Redesigning a minibinder for a sensory rhodopsin transducer

The target, a sensory rhodopsin transducer from the Terrabacteria group: MPEGHGHRVWIIPDGYIPSTSSDAIGPSGYISHESLCILNDGTEPAHCTLDIFFEDREPIKGIKFTVDAERSLHLRLDKLTADDGSPLIPRDTCYSLRITSDRNIVVQHSRLDVTQPNEALFTTIAYHAD

The starting binder, 63 residues long: QKKKTYYYEIIEYEINGKSYVVVFVMYKDDDDDDDDDDYHNKSMRLPASEYKSPEDVAKLLGI

Computed backbone of the complex, before any changes:
Amino acid sequence: MPEGHGHRVWIIPDGYIPSTSSDAIGPSGYISHESLCILNDGTEPAHCTLDIFFEDREPIKGIKFTVDAERSLHLRLDKLTADDGSPLIPRDTCYSLRITSDRNIVVQHSRLDVTQPNEALFTTIAYHAD
Amino acid sequence: QKKKTYYYEIIEYEINGKSYVVVFVMYKDDDDDDDDDDYHNKSMRLPASEYKSPEDVAKLLGI
Repeated sequence: MPEGHGHRVWIIPDGYIPSTSSDAIGPSGYISHESLCILNDGTEPAHCTLDIFFEDREPIKGIKFTVDAERSLHLRLDKLTADDGSPLIPRDTCYSLRITSDRNIVVQHSRLDVTQPNEALFTTIAYHAD
Repeated sequence: QKKKTYYYEIIEYEINGKSYVVVFVMYKDDDDDDDDDDYHNKSMRLPASEYKSPEDVAKLLGI
């Protein structure tokens, strides 16, 4: 069974979702947000766990998701919520991420910041820690 | 029914033993008099057991 490319442990040290000063949707039609963009090019589903670390509070661990075999996944971090509907990642809060997987994956992180009309986009491949 | 341009993003995750689906729908109404490229968006979180399709969620959102 061919294993996919990439690694099983990924780190994004610098996450941040800015709040808008006016609640305006940018010209792109989006609000400010961050995403994980993940590829599983292997032939088995990748069962993943997301852990969120903060500067000033206990981490949120054990958020599980799956990237199906031979699929990409875009995961909006700003849309992850607790049971009460509150966001797991508050805006204007520095955070770090650890993604673990039972299969090789490749992880990319992005930020769209629409607090200014010219909108700023940032993307990077995550650091693989295995 | 009026035509809309749709883009769907679907997020499936589990936390505290409960499974959820979040559907993000970005759309533009074709009979909007505004000719610019502005899009609207809505999202809904469902327990995974209630999720059927992104089209069904768009209907639940009134799109």

The binder sets three strands against a site made of target strands and loops. On its first strand, Tyr13 and Ile15 cover the target's Ile63, Leu80 and Leu88, while Glu14 pairs backbone to backbone with the target's Lys64. Its second and third strands meet a more polar stretch, from the target's Lys79 to Asp83, and reach across to target residues Gly29 and Tyr30.

Every structure and every effect on binding here comes from a computer prediction, and none has been measured. Each variant is built on the incumbent, the best design so far, and compared with it.

1. With I10F and E14S, both on the first strand, the modelled interface deteriorates. In the incumbent, Ile10 only grazes the target's Leu73, and Glu14 rests against the target's Lys64. Serine could keep the backbone hydrogen bond but offers less surface, and phenylalanine needs more room than isoleucine. The variant has no reliable placement on the target, so neither idea can be checked.

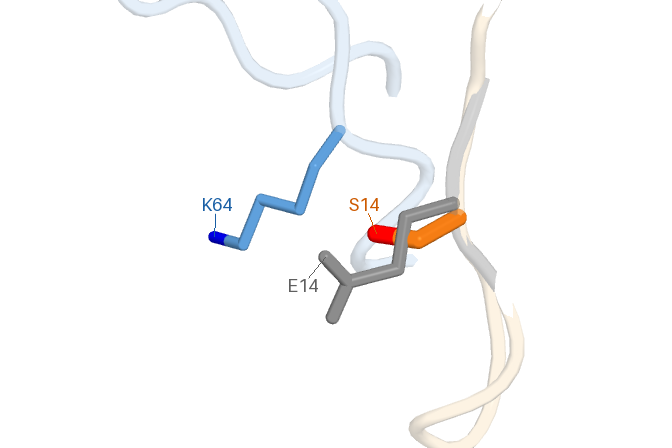
E14S beside the target's Lys64, with the old side chain in gray, the new one in orange and target residues in blue. Here and below, any dashes link polar atoms that lie close in one sampled model; the discussion ignores those that don't recur across predictions.

2. Pairing E14D with V22D makes the modelled interface deteriorate sharply. Val22, on the second strand, lies against the target's Lys79. An acid might seem a natural partner for lysine, but it gives up nonpolar packing, and aspartate is a poor strand former. Two aspartates may unsettle the sheet, though the prediction is too uncertain to show their contacts.

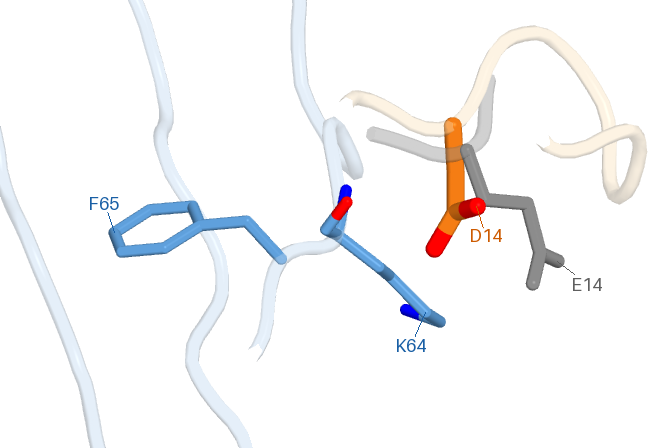
E14D near the target's Lys64 and Phe65, with the variant laid onto the incumbent's pose.

3. S43N is a single substitution on the third strand, and the modelled interface deteriorates. Ser43 hydrogen-bonds to the target's Lys79. Asparagine can also accept a hydrogen bond, yet no dependable pose emerges. Its larger amide may not suit the spacing that the small hydroxyl does.

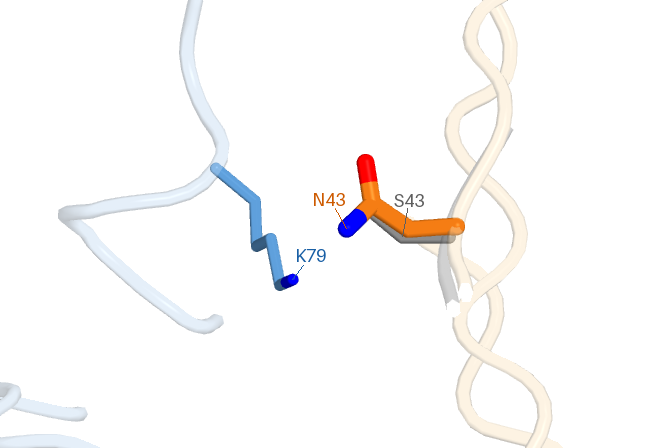
S43N and the target's Lys79.

4. Y13H alone causes a large deterioration in the modelled interface. Tyr13 does two jobs, packing against the target's Ile63 and Leu80 and hydrogen-bonding to both the side chain and backbone of the target's Thr81. Histidine is shorter and more polar, so it probably cannot do both. The variant cannot be placed with confidence.

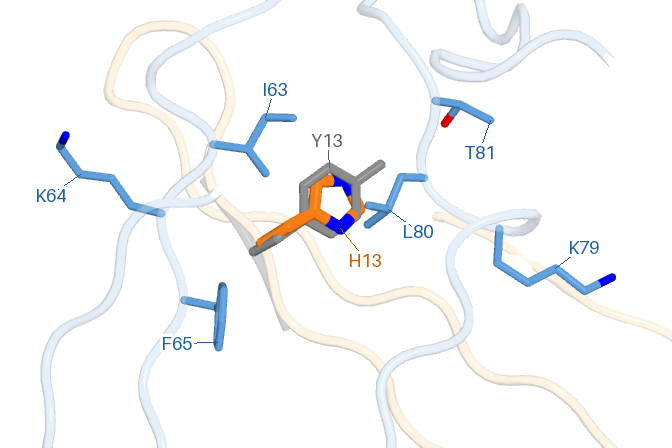
Y13H amid target residues including Ile63, Leu80 and Thr81, with the variant laid onto the incumbent's pose.

5. When Y13F, Y20H and R45L come together, the modelled interface deteriorates badly. All three original residues bond to one target loop: Tyr13 to Thr81, Tyr20 to Asp83, and Arg45 to Thr81 and the backbone of Ala82 and Asp83. Phenylalanine and leucine have no polar side-chain groups, and histidine has less reach than tyrosine. Stripping that network plausibly explains why no convincing pose remains, but the blame cannot be divided.

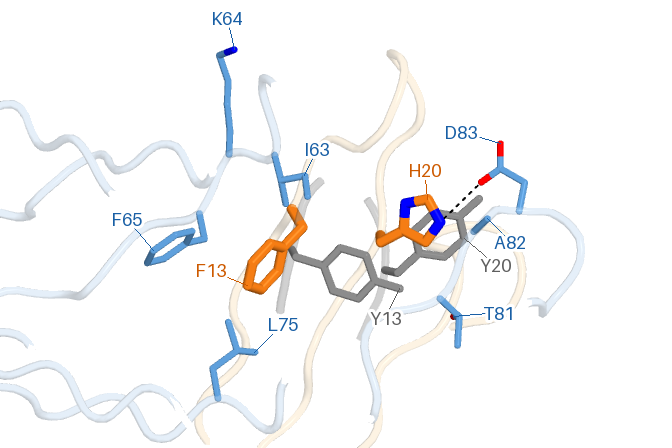
Y13F and Y20H with target residues including Ile63, Thr81 and Asp83.

6. The next variant combines E9L, E14D and I15R, and the modelled interface deteriorates steeply. Leucine cannot keep Glu9's salt bridge to the target's Arg76, and aspartate shortens the side chain next to the target's Lys64. Arginine brings a charge to where Ile15 touches the target's hydrophobic Ile63 and Leu88. Any of these could contribute, and the new contacts are unresolved.

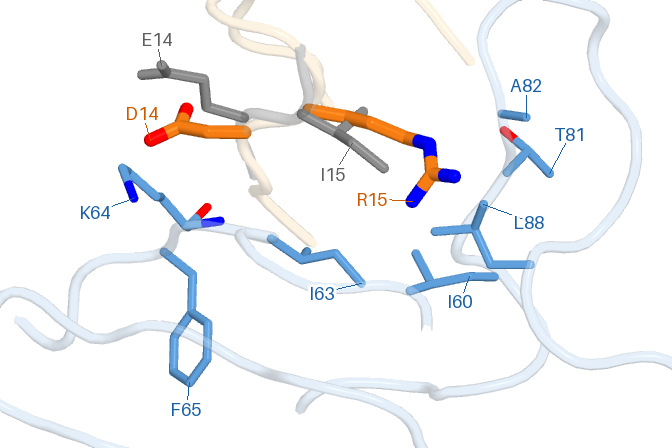
I15R and E14D near target residues including Ile63, Lys64 and Leu88, with the variant laid onto the incumbent's pose.

7. With Y39H in a loop and N41E on the third strand, the modelled interface improves. Tyr39 only brushes the target's Ser28 and Gly29, whereas His39 makes a backbone-to-backbone hydrogen bond with Ser28 and packs against Gly29 and Tyr30. Position 41 trades a hydrogen bond to the target's Gly29 backbone for a salt bridge to its Arg76, a good match for an acid. The binder's Ile11 and Phe24 also gain packing, on target residues Leu75 and Arg76 respectively. Either substitution could be responsible, and both pass into the new incumbent.

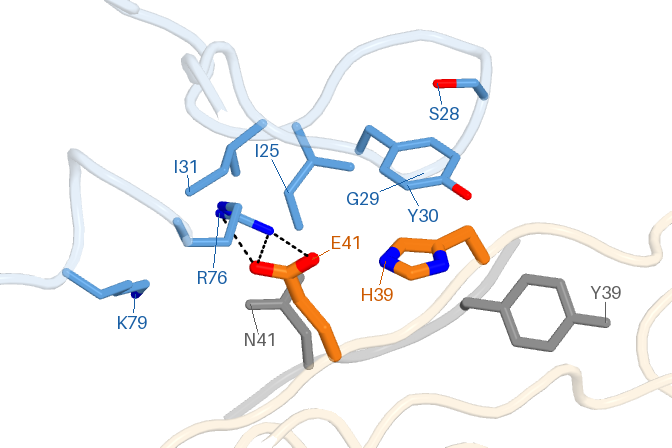
Y39H and N41E with target residues including Ser28, Gly29, Tyr30 and Arg76.

8. Under Y20W, H39Y and R45K, the modelled interface deteriorates. Trp20 touches the target's Asp83 but lacks Tyr20's hydrogen bond to it. Lys45 still bonds to the target's Thr81 and Ala82, but loses Arg45's bond to the Asp83 backbone. Returning to tyrosine at 39 leaves just a glancing contact with the target's Gly29. Each position gives something up, so the losses may add together.

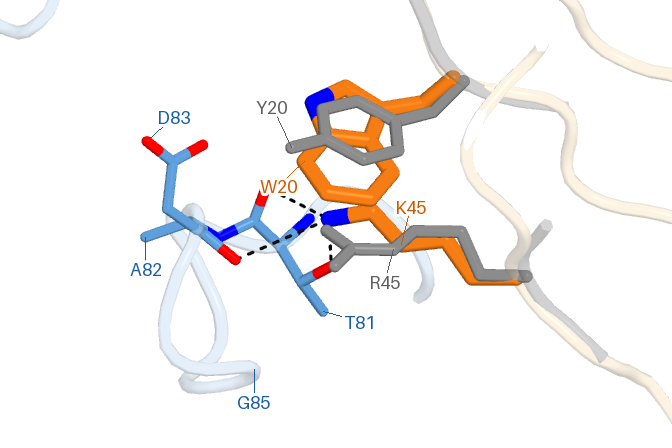
R45K and Y20W beside the target's Thr81, Ala82, Asp83 and Gly85.

9. A marked deterioration of the modelled interface follows E9R, E14V and F24Y. In this incumbent, Glu9 lies against the target's His74, Glu14 against its Lys64, and Phe24 against its Arg76 and Lys79. The variant removes two acids and adds a base opposite a positively charged surface, which may be unfavorable. It also adds a hydroxyl at 24. With no trustworthy pose, these effects stay tangled.

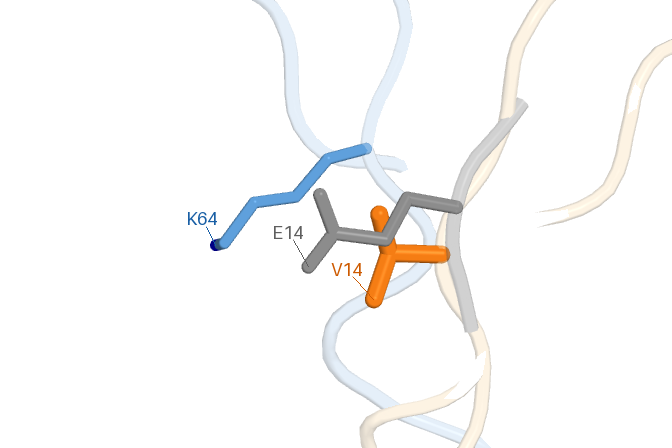
E14V next to the target's Lys64.

10. Two loop substitutions, N16Y and H39F, make the modelled interface deteriorate. Position 16 swaps a faint contact with the target's Asp83 for equally faint ones with its Ile60 and Lys61. Phe39 only skims the target's Gly29, losing the backbone bond to Ser28 and the packing on Tyr30. Tyrosine behaves much the same way there, suggesting that the smaller histidine ring lets the loop sit closer.

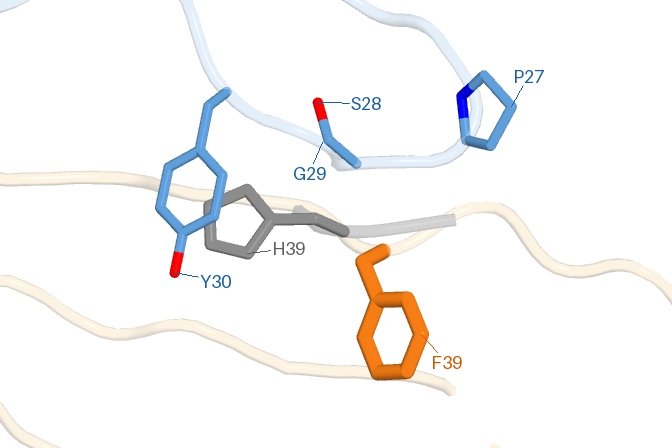
H39F alongside the target's Pro27, Ser28, Gly29 and Tyr30.

11. For E9Y with D38H, the modelled interface deteriorates severely. Tyr9 keeps the packing on the target's His74 and adds a hydrogen bond to its backbone, while Arg45 gains packing on the target's Thr81. In the binder's loop, however, His38 loses Asp38's contact with the target's Ser28, and His39 comes away from the target's Gly29. That loosening may matter, but the contacts do not explain so large a drop.

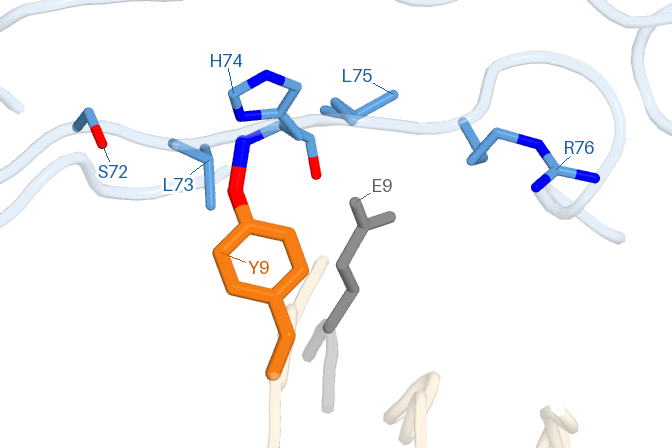
E9Y beside the target strand from Ser72 to Arg76.

12. Y20V and R45E arrive together, and the modelled interface deteriorates greatly. Valine cannot reproduce Tyr20's hydrogen bond to the target's Asp83. Glutamate replaces Arg45's hydrogen-bond donors with a negative charge near that same aspartate. Lost bonds and repulsion are both plausible, although the variant's position is too uncertain to show either.

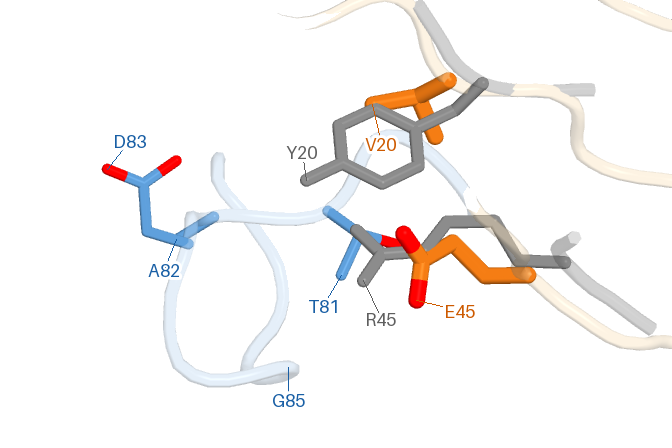
R45E and Y20V with the target's Thr81, Ala82, Asp83 and Gly85.

13. Combining Y13W with E41P, the modelled interface deteriorates heavily. Tryptophan is bulkier than Tyr13 and has no hydroxyl to offer the target's Thr81. Proline removes Glu41's salt bridge with the target's Arg76 and puts a residue with no backbone NH into a strand. Either could account for the lack of a credible pose.

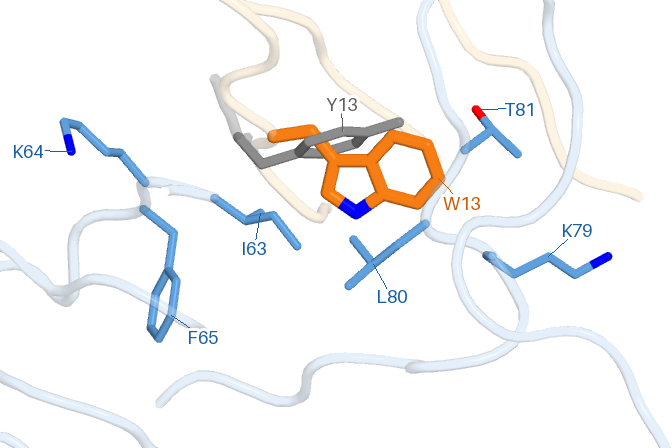
Y13W among target residues including Ile63, Leu80 and Thr81, with the variant laid onto the incumbent's pose.

14. On its own, F24I improves the modelled interface. Ile24 packs against the target's Arg76 and Lys79, just as Phe24 does, and the gains appear nearby. The binder's Glu41 adds a salt bridge to Lys79 and touches the target's Ile31, and its Ser43 now packs against Lys79. A smaller, strand-friendly side chain may leave room for these neighbors to settle. This variant becomes the incumbent.

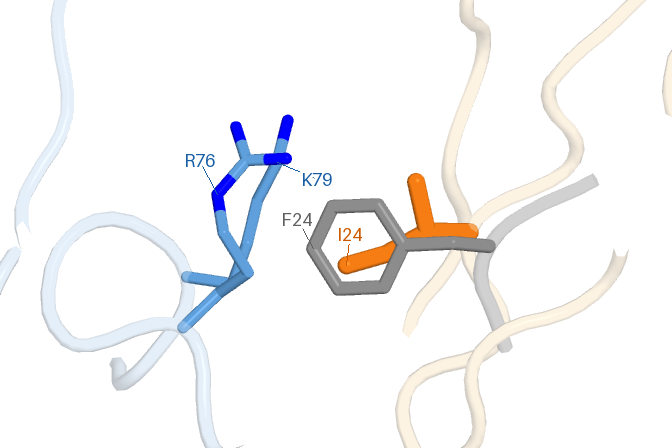
F24I against the target's Arg76 and Lys79.

15. With T5P, K18R and D38N, the modelled interface improves. Position 5 has no lasting target contact before or after. Arg18 keeps Lys18's packing on the target's Asp83 and adds a salt bridge. Asp38 only grazes the target's Pro27 and Ser28 in the incumbent, but Asn38, whose amide can donate a hydrogen bond, bonds to the Pro27 backbone and packs on Ser28. The binder's His39 gains a hydrogen bond to the target's Tyr30, while Glu41 loses touch with the target's Ile31. All three substitutions carry forward, with the credit unassigned.

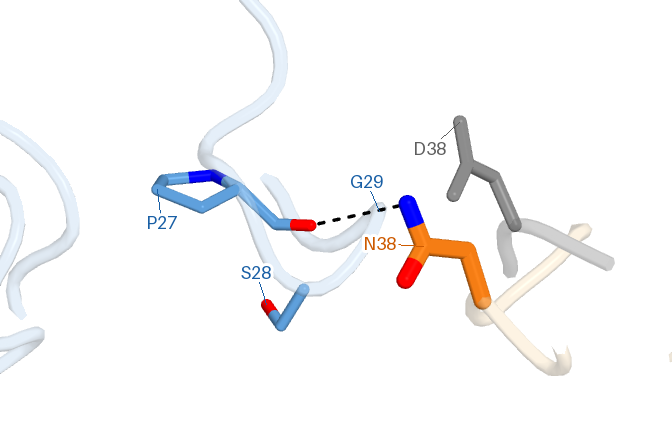
D38N beside the target's Pro27, Ser28 and Gly29.

16. After the single substitution Y20I, the modelled interface deteriorates. Tyr20 both packs against and hydrogen-bonds to the target's Asp83, whereas Ile20 makes no persistent contact. Farther away, the binder's Asn38 loses its hold on the target's Pro27 and Ser28, and the binder's Ile11 and Met26 shift or add packing without making up the difference. Tyrosine's reach and hydroxyl seem to matter, consistent with the variants carrying histidine, tryptophan or valine here.

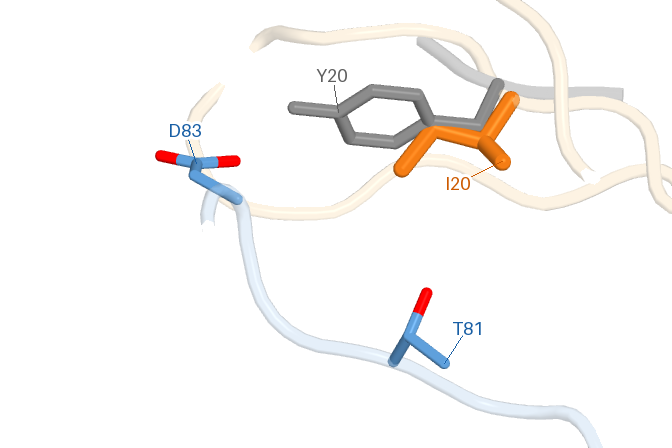
Y20I near the target's Thr81 and Asp83.

The best design overall is variant 15, which carries T5P, K18R, F24I, D38N, Y39H and N41E. Its modelled interface is confidently predicted and much improved over the start.

Its sequence: QKKKPYYYEIIEYEINGRSYVVVIVMYKDDDDDDDDDNHHEKSMRLPASEYKSPEDVAKLLGI

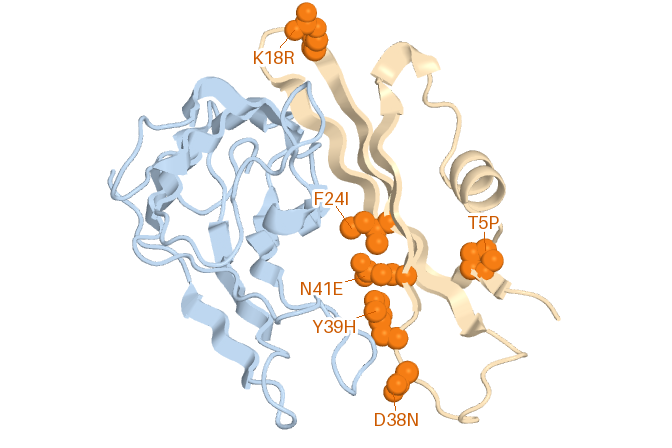
The final complex, with the target in pale blue, the binder in pale orange and the side chains that differ from the start as orange spheres.

For this target, the predictions favor a hydrophobic first strand with a polar anchor. That means isoleucines at binder positions 11 and 15, tyrosine at 13 to span the target's Ile63, Leu80 and Thr81, and backbone pairing from position 14 to the target's Lys64. Every variant that replaces Glu14 fares worse, though none changes it alone.

Around the target's Thr81 to Asp83, they favor long hydrogen-bond donors: the binder's Arg18, Tyr20 and Arg45. The target's Arg76 and Lys79 are best met by compact nonpolar residues at 22 and 24, glutamate at 41 and serine at 43. Against the target's Pro27 to Tyr30 loop, the favored pair is Asn38 and His39, although each arrives alongside other substitutions.

The predictions argue most directly against histidine at 13, isoleucine at 20 and asparagine at 43. More tentatively, they discourage larger rings at 39, charges at 15 or 22, an acid at 45 and proline at 41.